Q: What does the binder cover on this target?

A: The target is a bacterial DUF427 domain-containing protein. The binder, a three-helix minibinder, sits over a strand surface holding W80, C81, Y89 and W104, and over loops that add F144, Y145 and M164. Charged residues lie among these greasy ones: E53 and E82 are acidic, R111 and K158 basic.

Q: Here are the sequences, target first: MSMRPPAQPPGPGQESVWDYPRPPRLEPFDGTITVELGGTVIASTDRGWRVLETSHPPTYYLPREAFAPGALRDAPGSSWCEWKGQARYYDLVTEARTAPQAAWTYPAPTRGFESIAGAIAVMAGQVDRCTVNGETVEPQPGGFYGGWITSWIVGPFKGVPGSMGW
And the starting binder, our first parent: NRREERLEAALDEEWEEFNQELRERGEPSPMEREKMRFLLDGMFDLIDNNPIPSREFQLEFARLLADELGLPEGAREVREERVRR

The predicted pose of the binder on its target:
Amino acid sequence: MSMRPPAQPPGPGQESVWDYPRPPRLEPFDGTITVELGGTVIASTDRGWRVLETSHPPTYYLPREAFAPGALRDAPGSSWCEWKGQARYYDLVTEARTAPQAAWTYPAPTRGFESIAGAIAVMAGQVDRCTVNGETVEPQPGGFYGGWITSWIVGPFKGVPGSMGW
Amino acid sequence: NRREERLEAALDEEWEEFNQELRERGEPSPMEREKMRFLLDGMFDLIDNNPIPSREFQLEFARLLADELGLPEGAREVREERVRR
């Protein structure tokens, strides 16, 4: 039942998510990433990572140190990813607002993903605003996936109606 | 690749068991192997790309997959029971 929509070729400076690999690849990312919650910037870095997989916009990981003191609070639950190991979750916390279970980490990732050990990914739809290189991120459609859409990333993106077989 | 191998192994374990449960309920149509593959692959993809899964979240996603396949109610019930495990 696997279907692949016709991918549009990317223009100059763009990336197509349909050129991303499956299984996923981890790569460093040197751009500037911010996370905002409760009217404040709770995380900022110019050194992070992104995970790329066919049909998905990139999932960004920030170093733990990029988060303001007190912004990460342990949250219950875990899951297991064959590639990245066991996930742990965080609430994101500010004085004005808490975003429950809005972030995750892999404390001990498996083969090929060791460099994101302890790094933090954020569900953009659960916070006020995420940016990459100053551009506001659009959350991946559908509410189930954690990819971040920016103007240089072209779809179609998994998460739209009818996309579950992509 | 290793994801494909894991998916095939899970399918080999799950498909016959699922159909046994359908037969025990008196369901008229077996689950097709390709549909079972779609269900399992969807769950692996979810976990790979959003590891924040409460049981309730996983059930909601499983229902979305079942909707896309047009599964009959009996097959949906067996699927949901197995996801809760």
């Amino acid at each position: 039942m696997s279907m692949r929509p016709p991918a549009q070729p990317p223009g100059p400076g763009q990336e197509s998510v349909w050129d991303y690999p499956r299984p996923p690849r981890l790569e460093p990312f040197d751009g500037t990433i911010t996370v905002e919650l409760g009217g404040t910037v709770i995380a900022s870095t110019d050194r992070g990572w992104r995970v790329l997989e066919t049909s998905h916009p990139p999932t960004y990981y920030l170093p733990r140190e990029a988060f303001a003191p007190g912004a990460l609070r342990d949250a219950p639950g875990s899951s297991w990813c064959e590639w990245k190991g066991q996930a742990r979750y965080y609430d994101l916390v500010t004085e004005a607002r808490t975003a429950p279970q809005a972030a995750w980490t892999y404390p001990a990732p498996t083969r090929g993903f060791e460099s994101i050990a302890g790094a933090i990914a954020v569900m953009a739809g659960q916070v006020d605003r995420c940016t990459v290189n100053g551009e506001t991120v659009e959350p991946q459609p559908g509410g189930f996936y954690g990819g971040w859409i920016t103007s240089w990333i072209v779809g179609p993106f998994k998460g739209v109606p009818g996309s579950m077989g992509w | 690749n290793r994801r494909e191998e894991r998916l095939e192994a899970a399918l080999d374990e799950e498909w016959e068991e699922f159909n046994q449960e359908l037969r025990e309920r008196g369901e008229p149509s077996p689950m097709e192997r390709e549909k079972m593959r779609f269900l399992l692959d969807g769950m692996f993809d979810l976990i790979d790309n959003n590891p924040i899964p409460s049981r309730e979240f996983q059930l909601e996603f499983a229902r979305l997959l079942a909707d896309e396949l047009g599964l009959p109610e009996g097959a949906r019930e067996v699927r949901e029971e197995r996801v809760r495990r």
Is any of this measured?

A: No. Structures and outcomes alike are computed: a prediction model's interface score, not a binding experiment, decides how each design is labelled.

Q: Begin with R3D. Binder R3, on helix 1, forms a salt bridge with the target's E53, rests against W83 and lies near R22, a like charge.

A: It is predicted to be strongly damaging, so the parent stays. The model gives no pose it trusts, so there are no new contacts to read. A likely reason is charge: aspartate would place a negative group near acidic E53.

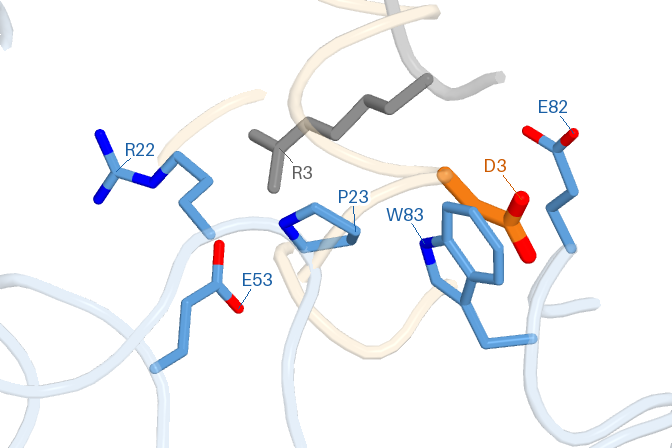
R3D laid onto the earlier design's pose near the target's R22, E53, E82 and W83, with the old side chain gray, the new one orange and the target blue. Here and below, any dashes link polar atoms that lie close in one sampled model; only those that persist from model to model count as bonds in the text.

Q: What about R3L+L46I+I47M? On helix 2, L46 touches the target's F144 and Y145, and I47 touches C81.

A: The modelled interface deteriorates greatly, and the parent is kept. Again no reliable pose emerges. Leucine cannot replace arginine's charge beside E53, which probably hurts, but the three edits can't be separated.

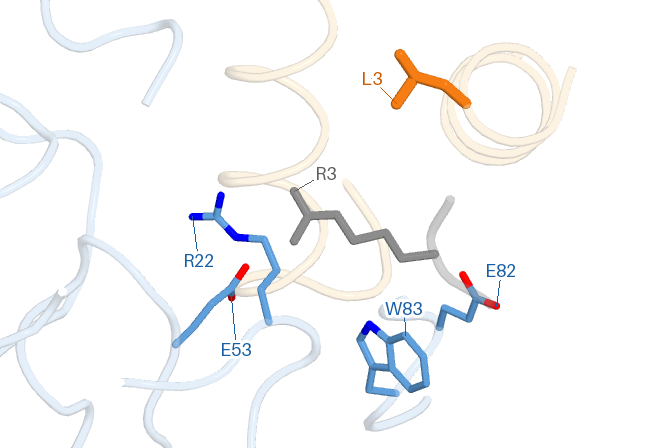
R3L laid onto the earlier design's pose, with the target's R22, E53, E82 and W83.

Q: Next, R3P+F38L+I52K. F38, on helix 2, packs against the target's M1, M164 and G165; I52, in the loop after that helix, sits among Y89, Q101 and W104.

A: This design is expected to be a weaker binder, plainly so, and the parent stands. The pose is too uncertain to interpret. Lysine's charge may suit the aromatic surroundings of I52 poorly, though either other edit could share the blame.

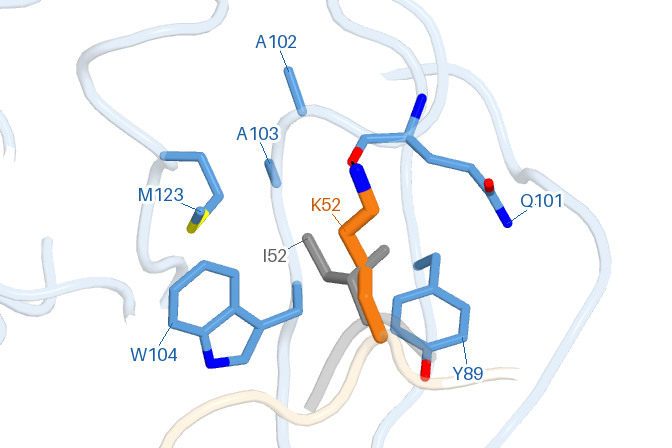
I52K near the target's Y89, Q101 and W104.

Q: Now a single edit, N49H. N49, on helix 2, hydrogen-bonds to the target's E53 and H56, packs on H56 and Y145, and pairs backbone to backbone with G146.

A: It is predicted to be highly advantageous, and N49H becomes part of the parent. H49 keeps the hydrogen bond to E53 and the backbone pairing with G146, loses the one to H56, and now packs on E53 as well as H56 and Y145. Histidine's larger aromatic ring probably fills this spot better.

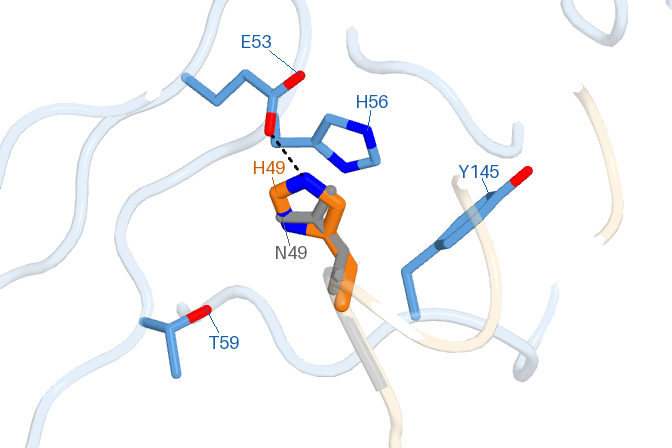
N49H beside the target's E53, H56 and Y145.

Q: On that parent, try F57L+L64E+L65Q, all on helix 3. F57 and L64 pack on the target's F144, and L65 on M164.

A: The modelled interface improves by a wide margin, so all three edits are carried forward. L57 still packs on F144, E64 reaches F144 and M164, and Q65 has only a marginal contact with M164. On helix 1, R2 gains a hydrogen bond to T110 and R3 a salt bridge with E82. The contacts don't show which edit matters, or why helix 1 shifts.

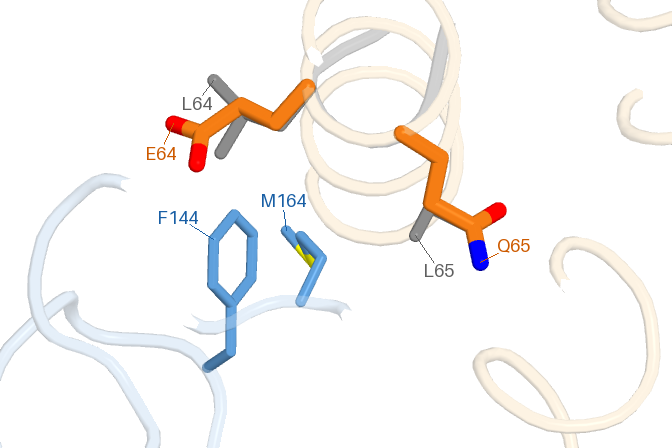
L64E and L65Q near the target's F144 and M164.

Q: What of L46M+N50A+P51A in the new parent? L46 packs on F144 and Y145. In the loop, N50's side chain hydrogen-bonds to the backbone of F144 and packs on M123 and Y145, while P51's backbone bonds to S79 and Y89 and its ring packs on A87 and W104.

A: The set is expected to reduce affinity sharply, and the parent remains. No dependable pose results. Alanine at 50 has no polar side chain to bond with F144's backbone, a plausible part of the loss, but the edits came together.

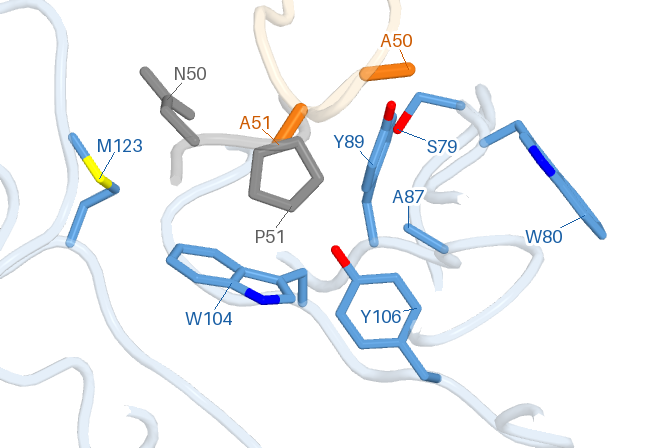
N50A and P51A laid onto the earlier design's pose, with the target's S79, Y89, W104 and M123.

Q: And R6K+D45G+I52T? R6, on helix 1, forms a salt bridge with E82. D45, on helix 2, does so with K158 and hydrogen-bonds to H56, though it also lies near E53. I52 packs on Y89, Q101, A102 and W104.

A: Predicted to be severely damaging; the parent is unchanged. The pose can't be trusted. Glycine has no side chain to answer K158's charge, which may contribute, but no single edit can be blamed.

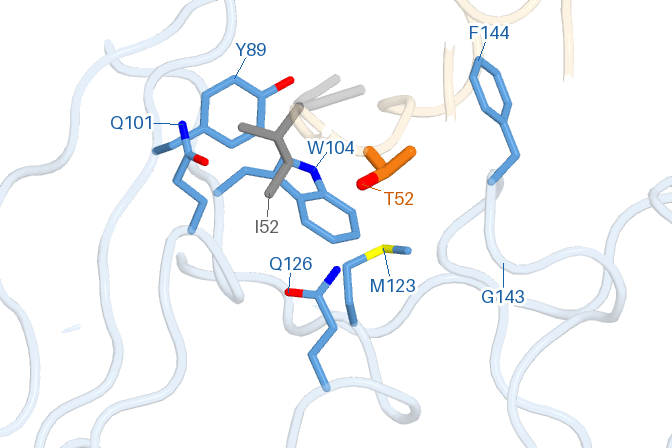
I52T near the target's Y89, Q101, W104 and F144.

Q: Then R3F+F61L+E68F. R3 now pairs with E82. F61, on helix 3, packs on F144, Y145 and M164. E68, further along, packs on G162 and M164, and its side chain hydrogen-bonds to M164's backbone.

A: The modelled interface deteriorates clearly, so the parent holds. F3 touches E82 and W83 without a salt bridge, L61 loses Y145, and F68 packs on M3, M164 and G165 without the hydrogen bond. R2 also loses its contacts with E82 and W83. Trading charged groups for greasy ones probably costs more than the new packing returns, though the shares are unknown.

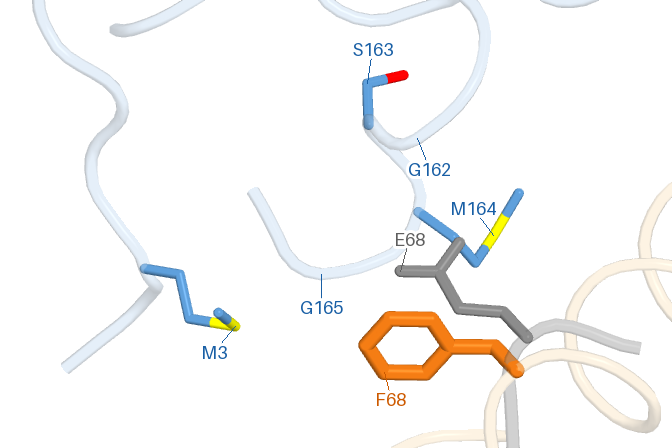
E68F near the target's M3, M164 and G165.

Q: Take position 68 alone: E68P, replacing the same glutamate.

A: It is expected to be a much weaker binder, and the parent stays. The model offers no convincing pose. Proline is a poor fit within a helix and cannot supply glutamate's side-chain hydrogen bond, so either effect may be at work.

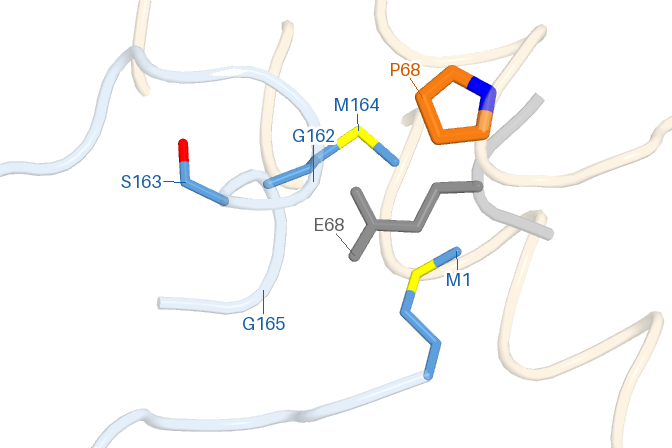
E68P near the target's G162, S163 and M164.

Q: L57Y, then? L57 packs on the target's F144.

A: Predicted to be damaging, plainly; no change to the parent. Y57 hydrogen-bonds to the backbone of G143 but no longer packs on F144, and R2 and R3 lose polar contacts with E82 and T110. The larger, more polar side chain probably fits less well beside F144.

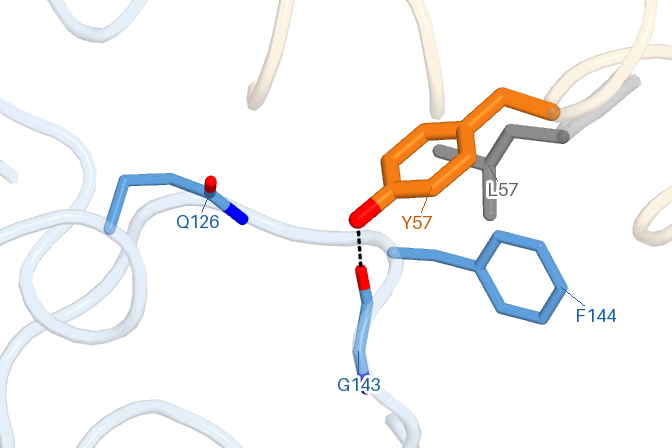
L57Y near the target's G143 and F144.

Q: How about N50H, with N50 still bonded to F144's backbone and packed on M123 and Y145?

A: The modelled interface deteriorates greatly, and N50 stays in the parent. Yet H50 keeps all those contacts and adds packing on F144. R2 loses its bonds to E82 and T110 and its packing on W83. The local contacts don't explain the drop; histidine's extra bulk may be one factor.

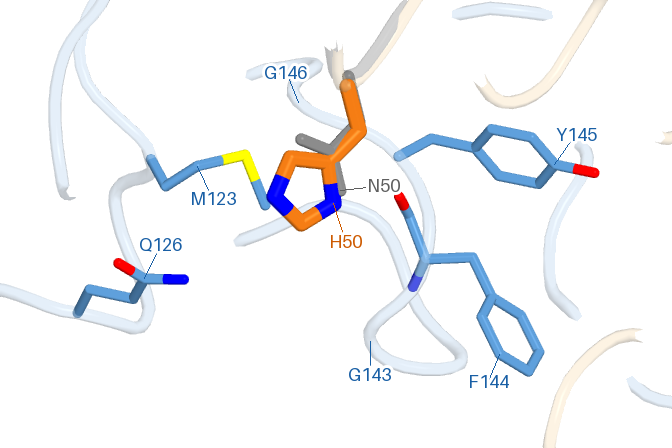
N50H near the target's M123, F144, Y145 and G146.

Q: P51I, changing only the proline that meets A87 and W104?

A: This edit is expected to reduce affinity by a large amount; the parent keeps P51. I51 retains the backbone bond to Y89 but loses the one to S79 and the packing on A87 and W104. P53 picks up Y89, while R2 and R3 lose contacts with E82. Isoleucine is greasy too, so proline's compact, rigid shape is probably what matters.

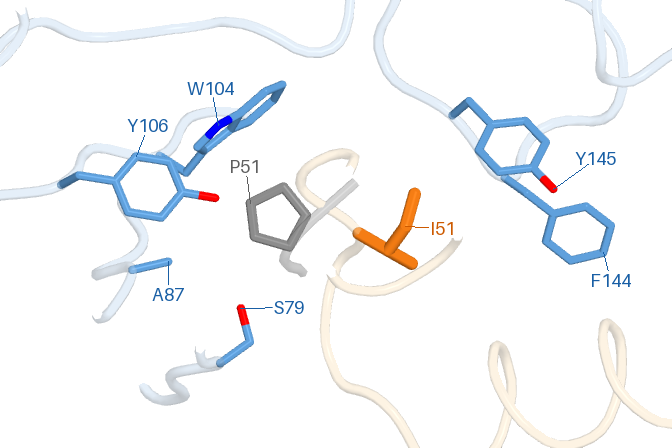
P51I near the target's S79, A87, W104 and Y106.

Q: Next, R2E+H49E+E60A. R2 packs on E82 and W83 and hydrogen-bonds to T110 and to the backbones of E82 and R111, despite R111's like charge. H49 bonds to E53, and E60, on helix 3, packs on F144.

A: It is predicted to be heavily damaging, and the parent stands. E2 gains a salt bridge with R111 but loses the other contacts. E49 keeps H56, Y145 and the G146 pairing, now with its charge near E53's. A60 still touches F144. Repulsion between E49 and E53 is a likely cost, but the trio hides each edit's share.

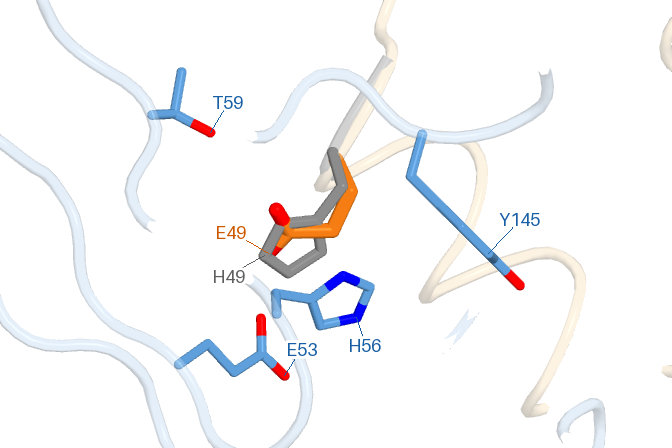
H49E near the target's E53, H56 and Y145.

Q: And L46E+D48E+E68M? L46 packs on F144 and Y145, D48 lies near E82, a like charge, and E68 holds M164's backbone.

A: The design is expected to be a weaker binder, by a clear margin, so the parent is kept. E46 loses F144, and M68 packs on M3 and M164 without the hydrogen bond. E48 gains C81 and W83, including a hydrogen bond, but nears E53. A charge at 46 probably suits the aromatic F144 and Y145 less well than leucine, though the three effects are mixed.

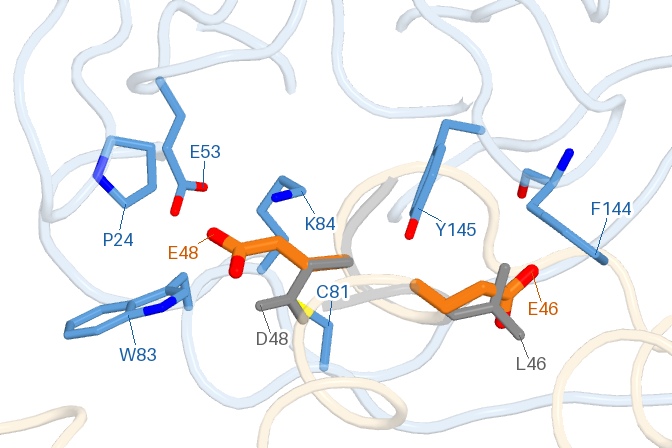
L46E and D48E near the target's E53, C81, W83, F144 and Y145.

Q: Finally, L57A, at the leucine that packs on F144?

A: The modelled interface deteriorates severely, and the parent is unchanged. A57 has only a slight contact with F144, and R2 and R3 again lose polar contacts with E82 and T110. Alanine is probably too small to cover F144.

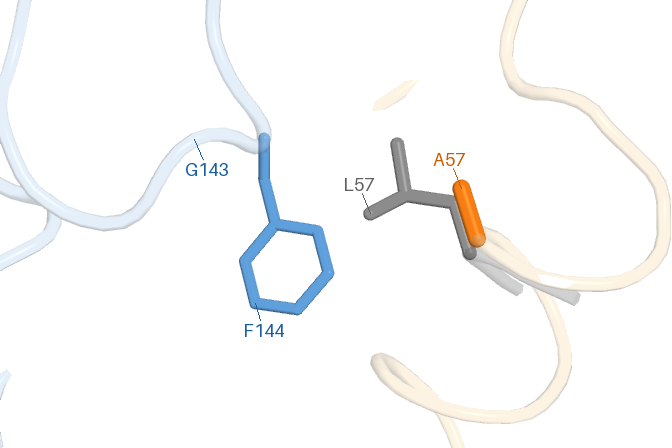
L57A near the target's G143 and F144.

Q: So which design is best overall?

A: The parent carrying N49H+F57L+L64E+L65Q, predicted to be far better than the start: NRREERLEAALDEEWEEFNQELRERGEPSPMEREKMRFLLDGMFDLIDHNPIPSRELQLEFAREQADELGLPEGAREVREERVRR

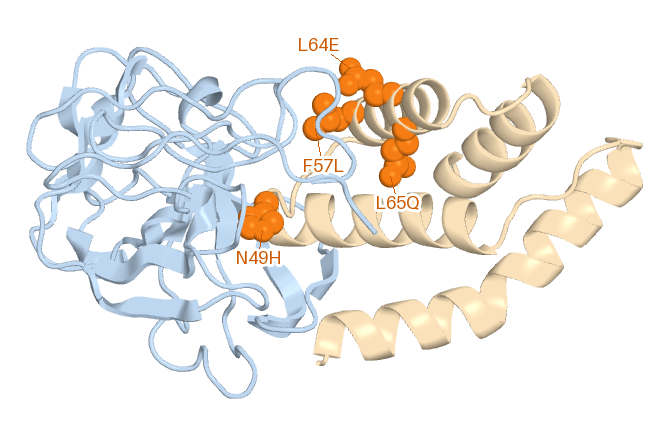
The whole final complex, target pale blue and binder pale orange, with the side chains that differ from the start as orange spheres.

Q: What does this target want from a binder?

A: The predictions favor arginine at position 3, facing E53 or E82; aspartate fails there alone, and leucine, proline and phenylalanine fail in combinations. R2 and R6 also meet E82, but their replacements were only tried in groups. At 49, histidine is favored over asparagine beside E53 and H56, and glutamate is doubtful.

In the loop, keep N50, whose side chain holds F144's backbone, and P51, compact against A87 and W104. A greasy residue at 52 looks sensible near Y89 and W104, since lysine and threonine appear only in losing sets; the same caution applies to leucine at 46.

On helix 3, position 57 wants a mid-sized greasy side chain against F144: alanine and tyrosine both lose, while leucine's edge over phenylalanine is not isolated. E68 should stay, as proline fails alone and phenylalanine and methionine fail in company. E64 and Q65 belong to a winning set, but their own worth is unknown. Above all, avoid negative charge beside E53, and don't assume that keeping the local contacts is enough, as N50H shows.